A nanobody against a bacterial pseudouridine synthase

The starting design is a 113-residue nanobody set against a bacterial tRNA pseudouridine32 synthase/23S rRNA pseudouridine746 synthase. All structures and outcomes described here come from computation, and none has been measured experimentally.

Target sequence: MSVNNSSITIEVINNNTDFVVIDKPEGVNFHDETDLGQGLFNQVKQQLNLEVLYPVHRLDKMTSGLIIFAKTLACAQWFQQQFEQHTIEKYYLALSDQKPVKKQGLIKGDMVKSRRGMWKLTRSQNNPAITQFFSYTLASKTRLFILKPHTGKTHQIRVALNSIGAPIIGDSYYHSNERSDRGYLHAYAIRFSYCGQRYHFMSSPQSGELFTQQALVQLLMDMGKPWALNWPKIRTRP

Starting nanobody sequence: EVQLVESGGGVVQPGGSLRLSCVASRISLSTSVMAWYRQTPGNQRDWLATISVIGMTDYADSVKGRFTVSRDNAKNTVYLQMNSLRPEDTALYYCRDVQRNYWGQGTLVTVSS

Structure prediction before any mutation:
């Protein structure tokens, strides 16, 4: 069931003096879409009784999982620098019901606007979106993707998977007309350093028939930590 | 107390451009999350764009690629650059300090030939 109109309890993964990490539910917008309802940002402020909170990155409405908010300006500026320098490791899970043209590798290209708020990849490489992935066959015509984006552009993972013929199940923009109980994209793990300390957070998807099925749970257990997979080295900065 | 004052609205032809401004008094916008909304008669105010304290921007799908939010901390001002305007963009446009939940009074934009 997607979150739609009332306060819900947001799962808090970590809360310290400088930042908070939460597990965003699917279907919740980041912003207050109207003046009558609250988006994720204000729900977190209210639940934690905070006067000040600073967004440092975002997830799409359909995307569930880990998101960080800074509680101080200095922390927000630190995360801004880290995201700009691509030093924060992010790992996503996605499901598709179509066979990709490749089952693992690198998807790299500039992103340009397309029709109706959609985006597409081009062959040019001026400021490319960069996404690495592995994938695994799951029962019932589904394939699990584990993705490591090295950039954070609008719709990046959704466009990347669409570009290889494997649009995400439940993605209303890029997937053809299919009924689904949710969009199957989840921010699974994040790693970074802050003030000399190394942080790792993981949160398994907690909603969606396909994300909660036993076969997927077992596959994630067998895969282990996403950062321990044999990710090929790439150059993300000059 | 705190005031947010929008300006720059007016009448423009389809395909035209306008730049809206939101000037704050008695608060610093450099420490705030700022947003733009618009309202047509009989409807709620709808979110259009947000700019965070670190310059992170986000847009509603209906305006993405046509509207750009920006800030000038020296002038304590947030802007909304609106390009490729359409008749359906006709509305009263508000700025909002999302951190403190302050709203401006709005500036009217009319897109018609």
């Amino acid at each position: 069931m997607s979150v739609n109109n009332s306060s819900i309890t947001i799962e808090v993964i970590n809360n310290n003096t400088d930042f908070v990490v939460i597990d965003k539910p699917e279907g919740v917008n980041f912003h207050d879409e109207t003046d009558l309802g609250q988006g994720l940002f204000n729900q977190v402020k209210q639940q934690l009784n905070l006067e000040v909170l600073y967004p440092v990155h975002r997830l799409d409405k359909m995307t569930s999982g880990l998101i960080i908010f800074a509680k101080t300006l200095a922390c927000a500026q630190w995360f801004q620098q880290q995201f700009e320098q691509h030093t924060i490791e992010k790992y996503y899970l996605a499901l598709s019901d179509q066979k990709p043209v490749k089952k693992q590798g690198l998807i790299k290209g500039d992103m340009v606007k397309s029709r109706r708020g959609m985006w597409k990849l081009t062959r040019s490489q001026n400021n490319p979106a960069i996404t690495q992935f592995f994938s695994y066959t799951l029962a019932s015509k589904t394939r699990l993707f584990i993705l490591k984006p090295h950039t954070g552009k609008t719709h990046q993972i959704r466009v990347a998977l669409n570009s290889i013929g494997a649009p995400i199940i439940g993605d209303s923009y890029y997937h053809s007309n299919e009924r689904s109980d949710r969009g199957y994209l989840h921010a699974y793990a994040i790693r970074f350093s802050y003030c000399g300390q190394r942080y790792h957070f993981m949160s398994s998807p907690q909603s969606g028939e396909l994300f909660t099925q036993q076969a997927l749970v077992q596959l994630l257990m067998d895969m282990g930590k996403p950062w321990a997979l044999n990710w090929p080295k790439i150059r993300t900065r000059p | 107390e705190v005031q947010l004052v929008e300006s720059g609205g007016g009448v423009v032809q389809p395909g035209g451009s306008l730049r809206l401004s939101c000037v704050a008094s008695r608060i610093s916008l450099s420490t705030s999350v700022m947003a733009w909304y618009r309202q047509t008669p009989g409807n709620q105010r709808d979110w259009l764009a947000t700019i965070s304290v670190i310059g992170m921007t986000d847009y509603a799908d209906s305006v993405k690629g046509r509207f750009t939010v920006s800030r000038d901390n020296a002038k304590n001002t947030v802007y909304l650059q609106m390009n490729s305007l359409r008749p359906e963009d006709t509305a009263l446009y508000y700025c909002r300090d999302v951190q403190r939940n302050y709203w401006g009074q709005g500036t009217l934009v009319t897109v018609s030939s």

Residues are numbered sequentially along each chain, not by an antibody scheme. The nanobody's CDR2 lies across the target's loop from Tyr54 to Arg58 and reaches the helix bearing Ala76 and Gln80. Its framework meets the target's loop from His31 to Leu36, while CDR3 approaches the target's helical Phe41 and Lys45. Each candidate is made from the best design so far, the current lead, and compared with it.

The first candidate combines T50I and I54T in CDR2. The binder's Thr50 hydrogen-bonds to target His31, and its Ile54 rests against target Val56, Ala76 and Gln80. Predicted binding is far weaker, and no reliable placement of the nanobody emerges. Losing a hydroxyl at one site or nonpolar bulk at the other could be responsible, but the two effects cannot be separated.

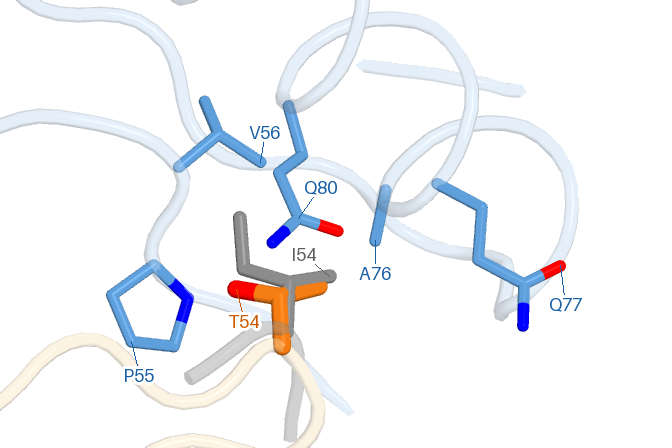
I54T near target Pro55, Val56, Ala76, Gln77 and Gln80, with the old side chain gray, the new one orange and target residues blue. Dashes in these pictures mark polar contacts in a single prediction; the text goes by what most predictions agree on, which may be fewer bonds.

Q99N shortens a CDR3 glutamine that hydrogen-bonds to target Lys45 and the backbone of Leu53, and leans on Val52. The candidate is inferior by the score. Asparagine keeps the bond to Leu53 and the backbone bond to Lys45, but loses the side-chain bond to Lys45 and the Val52 contact. Being one carbon shorter, it probably cannot span the site.

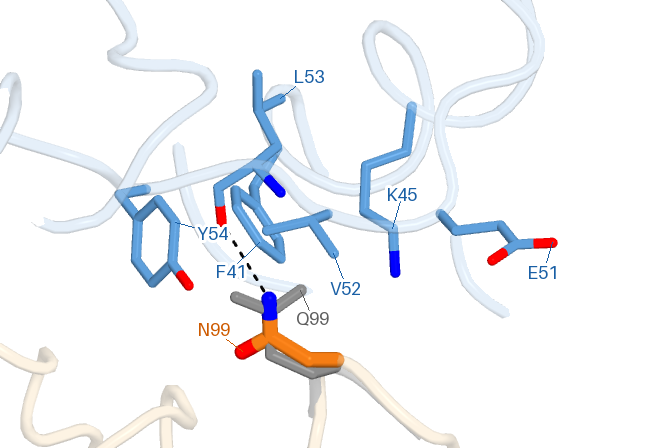
Q99N among target Phe41, Lys45 and Glu51 to Tyr54.

V98E puts an acid in place of the CDR3 valine that touches target Phe41. The mutation is predicted to be damaging. Glu98 gains a backbone hydrogen bond to target Lys45, but leaves Phe41 and lies close to target Asp32, while several framework contacts with target Thr34 and Leu36 lapse. In this pose, repulsion between the acids and the lost ring contact are plausible costs.

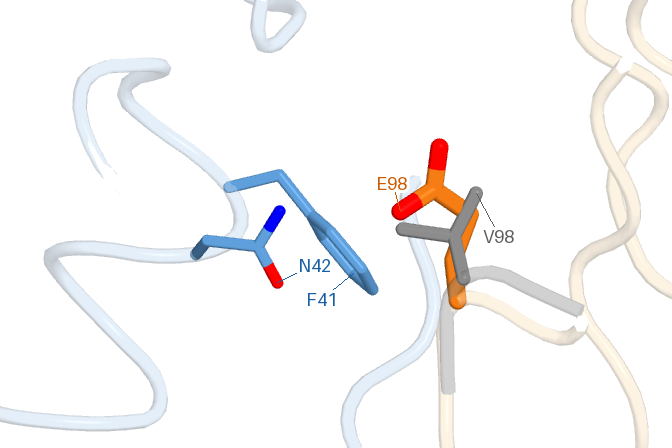
V98E beside target Phe41 and Asn42.

The next candidate pairs T31I in CDR1 with G55R in CDR2. The binder's Thr31 only grazes target Tyr54, and its Gly55 has no lasting contact. Predicted binding is stronger, and this becomes the current lead. Ile31 now lies against the tyrosine, whereas Arg55 finds no stable partner. A nonpolar side chain on an aromatic ring is an appealing explanation, although neither mutation is tested alone.

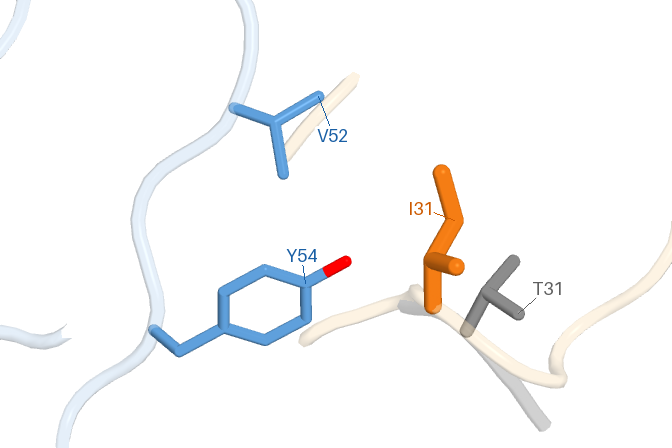
T31I beside target Val52 and Tyr54.

Q99N is now made in this background, where the binder's Gln99 still engages target Lys45, Val52 and Leu53. Predicted binding is weaker. Asn99 retains only its backbone bond to Lys45, and the binder's Ile31 slips off target Tyr54. Two backgrounds thus suggest that the reach of glutamine matters.

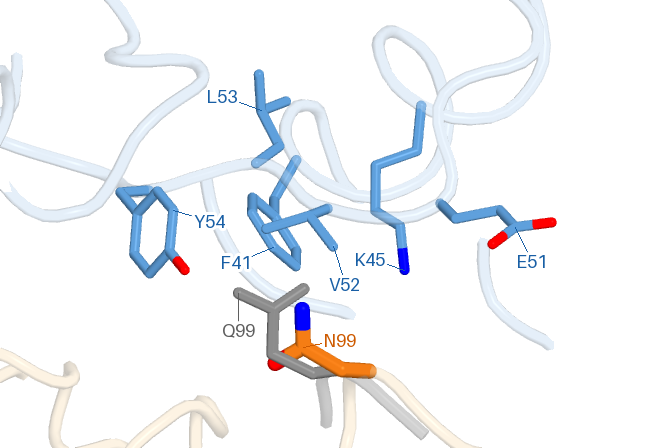
Q99N with target Phe41, Lys45, Val52, Leu53 and their neighbors.

I54R replaces the CDR2 isoleucine nestled among target Val56, Ala76 and Gln80. The candidate is far inferior by the score. Its position on the target is too uncertain for contacts to be read, but a long, charged side chain probably suits this compact, largely nonpolar site poorly. The result also makes I54T a credible suspect in the first candidate.

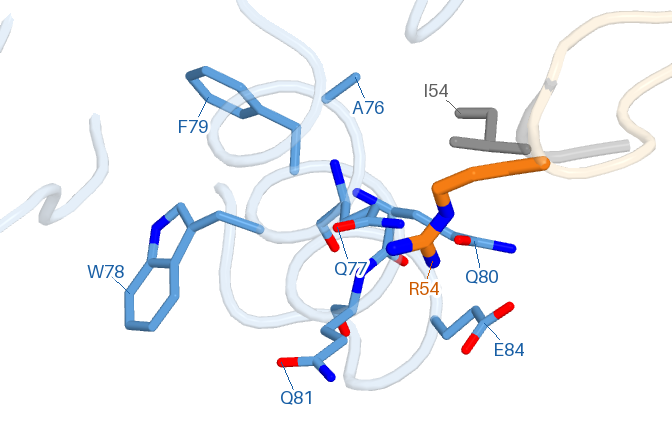
I54R laid onto the earlier design's pose, beside target Ala76 to Gln81 and Glu84.

S52H enlarges a CDR2 serine that, in the current lead, just brushes target Pro55. The mutation is predicted to be advantageous and is carried forward. His52 rests against the proline, probably filling space that serine leaves open. The interface also adjusts: the binder's Ile31 exchanges its packing with target Tyr54 for a backbone hydrogen bond, and its Arg55 gains a backbone bond to target Gln80.

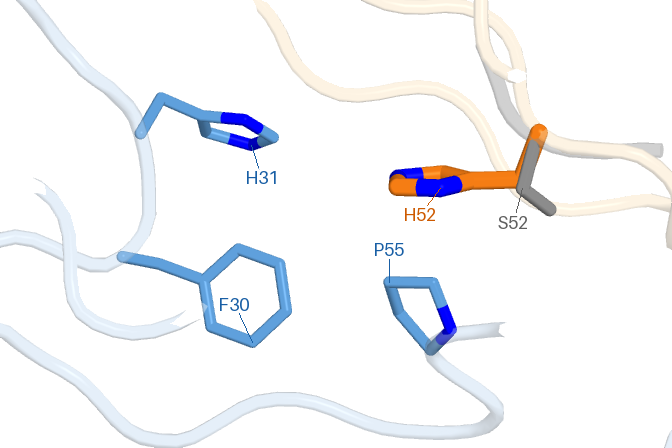
S52H beside target Phe30, His31 and Pro55.

T50Y introduces an aromatic ring where the binder's threonine touches and hydrogen-bonds to target His31. Predicted binding falls steeply. Tyr50 still touches the histidine, but without the hydrogen bond. Elsewhere, the binder's Ile31, Val33 and Tyr37 lose links to target Tyr54, Phe41 and Asp32, respectively, as though the ring were wedging the surfaces apart.

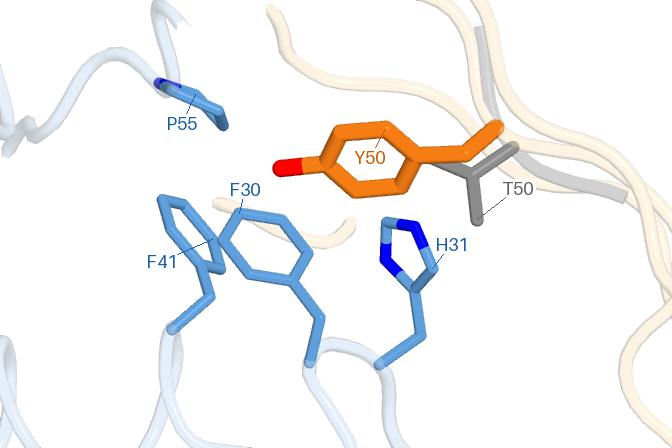
T50Y among target Phe30, His31, Phe41 and Pro55.

T50W places a still larger ring at the same threonine, opposite target His31. This mutation is predicted to be severely damaging. Trp50 does hydrogen-bond to His31, and also touches target Phe30 and Pro55. Yet the binder's Ile31 and Val33 lose the same links as before, and its Ile54 parts from target Val56. Bulk is the likely problem for both rings, since rich local contacts can come at the expense of the surrounding fit.

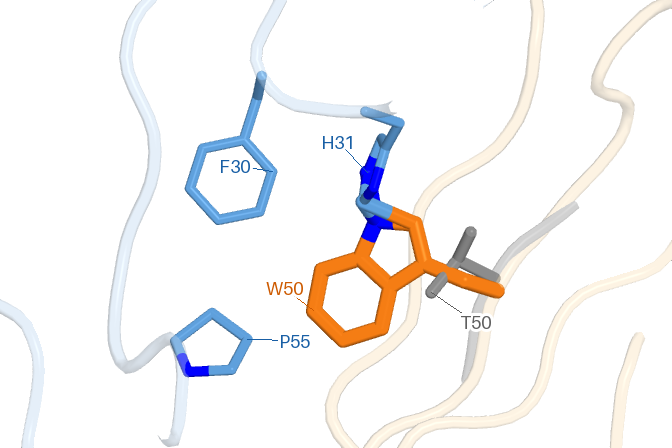
T50W beside target Phe30, His31 and Pro55.

I31G and R55D are applied together. In the current lead, the binder's Ile31 makes a backbone hydrogen bond to target Tyr54, while its Arg55 contacts target Gln80 and forms a salt bridge with Glu84. Predicted binding is weaker. Gly31 scarcely reaches the tyrosine, and Asp55 keeps the backbone bond to Gln80 but sets a negative charge beside Glu84. Either change could account for the decline.

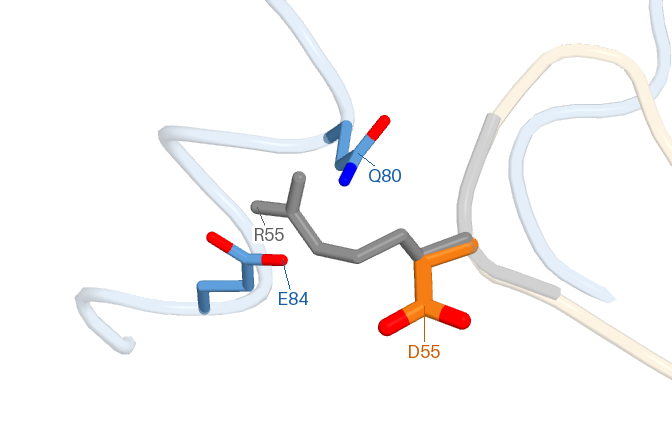
R55D beside target Gln80 and Glu84.

V98E is made again, now alongside the binder's Ile31, His52 and Arg55, with Val98 still touching target Phe41. This candidate is superior by the score and becomes the current lead. Glu98 stays on Phe41 and shows no close approach to target Asp32. The binder's Val33 gains contact with target Tyr54, though hydrogen bonds from its Tyr37 and Thr50 disappear. An altered pose may spare glutamate its earlier penalties, but the contacts do not clearly explain the gain.

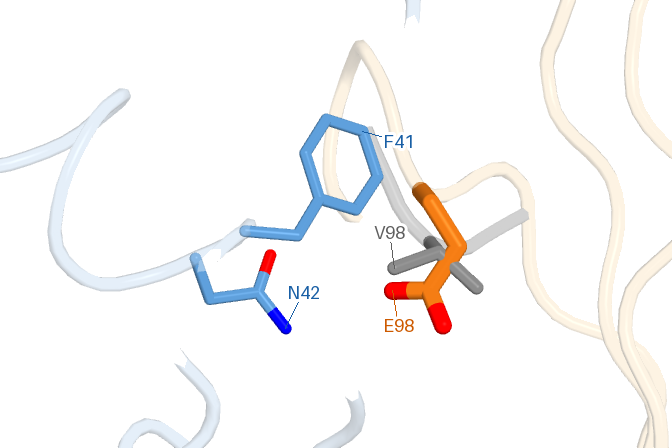
V98E near target Phe41 and Asn42.

R100S removes a CDR3 arginine that only skims target Glu51. The mutation is predicted to be tolerated, with essentially no change, and the current lead stands. Ser100 has no persistent partner, which suggests that the arginine's fleeting approach to an acid contributes little.

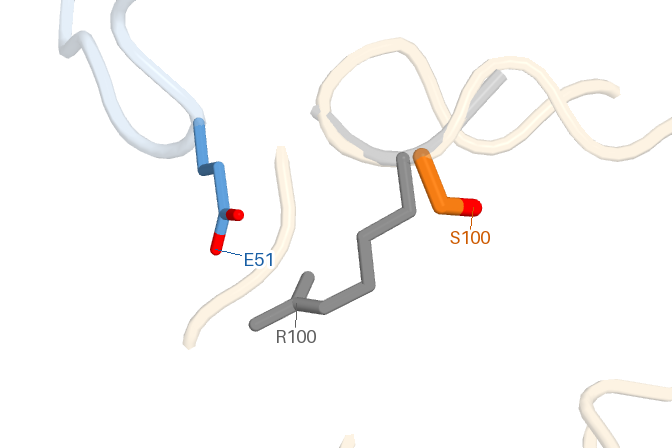
R100S near target Glu51.

R96N replaces the CDR3 arginine that forms a salt bridge with target Asp32. Predicted binding is about the same, and the mutation is not kept. Asn96 makes no lasting contact, and the binder's Gln99 loses its backbone bond to target Lys45, while its Arg45 gains contact with target Leu36. The salt bridge appears dispensable here, perhaps because pairing the charges only just repays the cost of taking them from water.

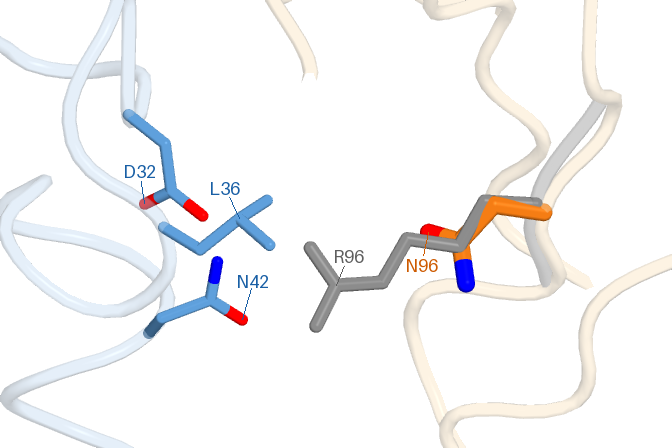
R96N near target Asp32, Leu36 and Asn42.

T57I alters a CDR2 threonine at the fringe of target Arg58. The candidate is level with the current lead by the score and is set aside. Isoleucine makes equally little contact, so this position probably has little influence on the interface.

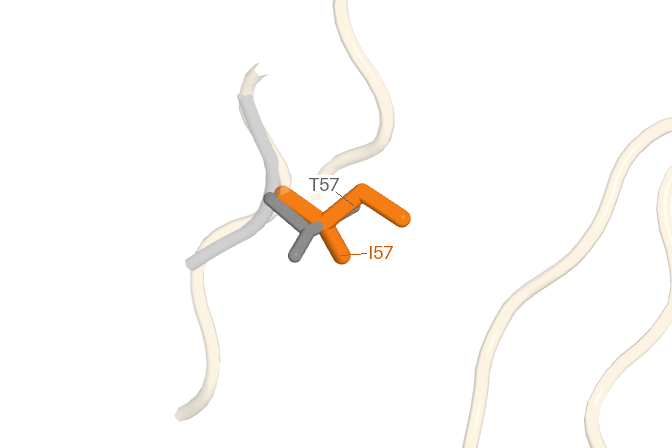
T57I, with no target residue close enough to be drawn.

R96S and E98G together strip two CDR3 side chains, the arginine paired with target Asp32 and the glutamate lying on target Phe41. Predicted binding is much weaker. Ser96 has no stable partner, and Gly98 leaves Phe41, only brushing target Asn42 and Lys45. Since R96N is tolerated, suspicion falls on the glycine, which removes packing and may loosen the loop, but this candidate does not isolate it.

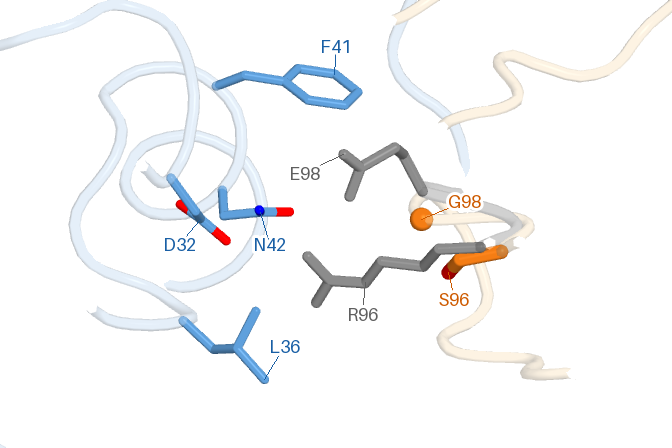
E98G and R96S near target Asp32, Leu36, Phe41 and Asn42.

The best design overall carries T31I, S52H, G55R and V98E. Its predicted binding is far stronger than that of the starting design, and its interface is modelled with confidence.

Final nanobody sequence: EVQLVESGGGVVQPGGSLRLSCVASRISLSISVMAWYRQTPGNQRDWLATIHVIRMTDYADSVKGRFTVSRDNAKNTVYLQMNSLRPEDTALYYCRDEQRNYWGQGTLVTVSS

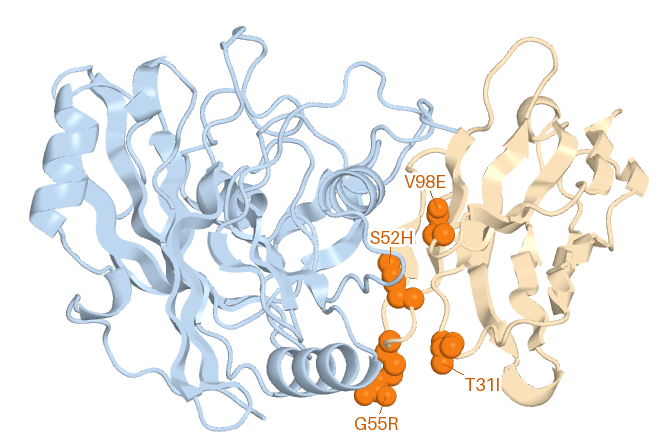
The whole final complex, with the target pale blue, the binder pale orange and side chains that differ from the start shown as orange spheres.

Against this target, the predictions favor a closely fitted CDR2. They prefer a small residue such as threonine at binder position 50 facing target His31, histidine at 52 against target Pro55, and nonpolar isoleucine at 54 among target Val56, Ala76 and Gln80. Isoleucine at 31 near target Tyr54 and arginine at 55 near target Glu84 are supported as a pair. The binder's Trp47 and Asp58, never varied, hold on to target His31, Glu33 and Arg58 in both the starting and final models.

In CDR3, the predictions favor glutamine at 99, reaching toward target Lys45 and Leu53, and a side chain at 98 that stays on target Phe41. Glutamate serves there only in the later background, where it avoids target Asp32. Binder positions 57, 96 and 100 each accept the single mutation tried. The changes to avoid are large aromatic rings at 50, arginine at 54 and a shorter amide at 99, with less certain warnings against threonine at 54, an acid at 55 and glycine at 31 or 98.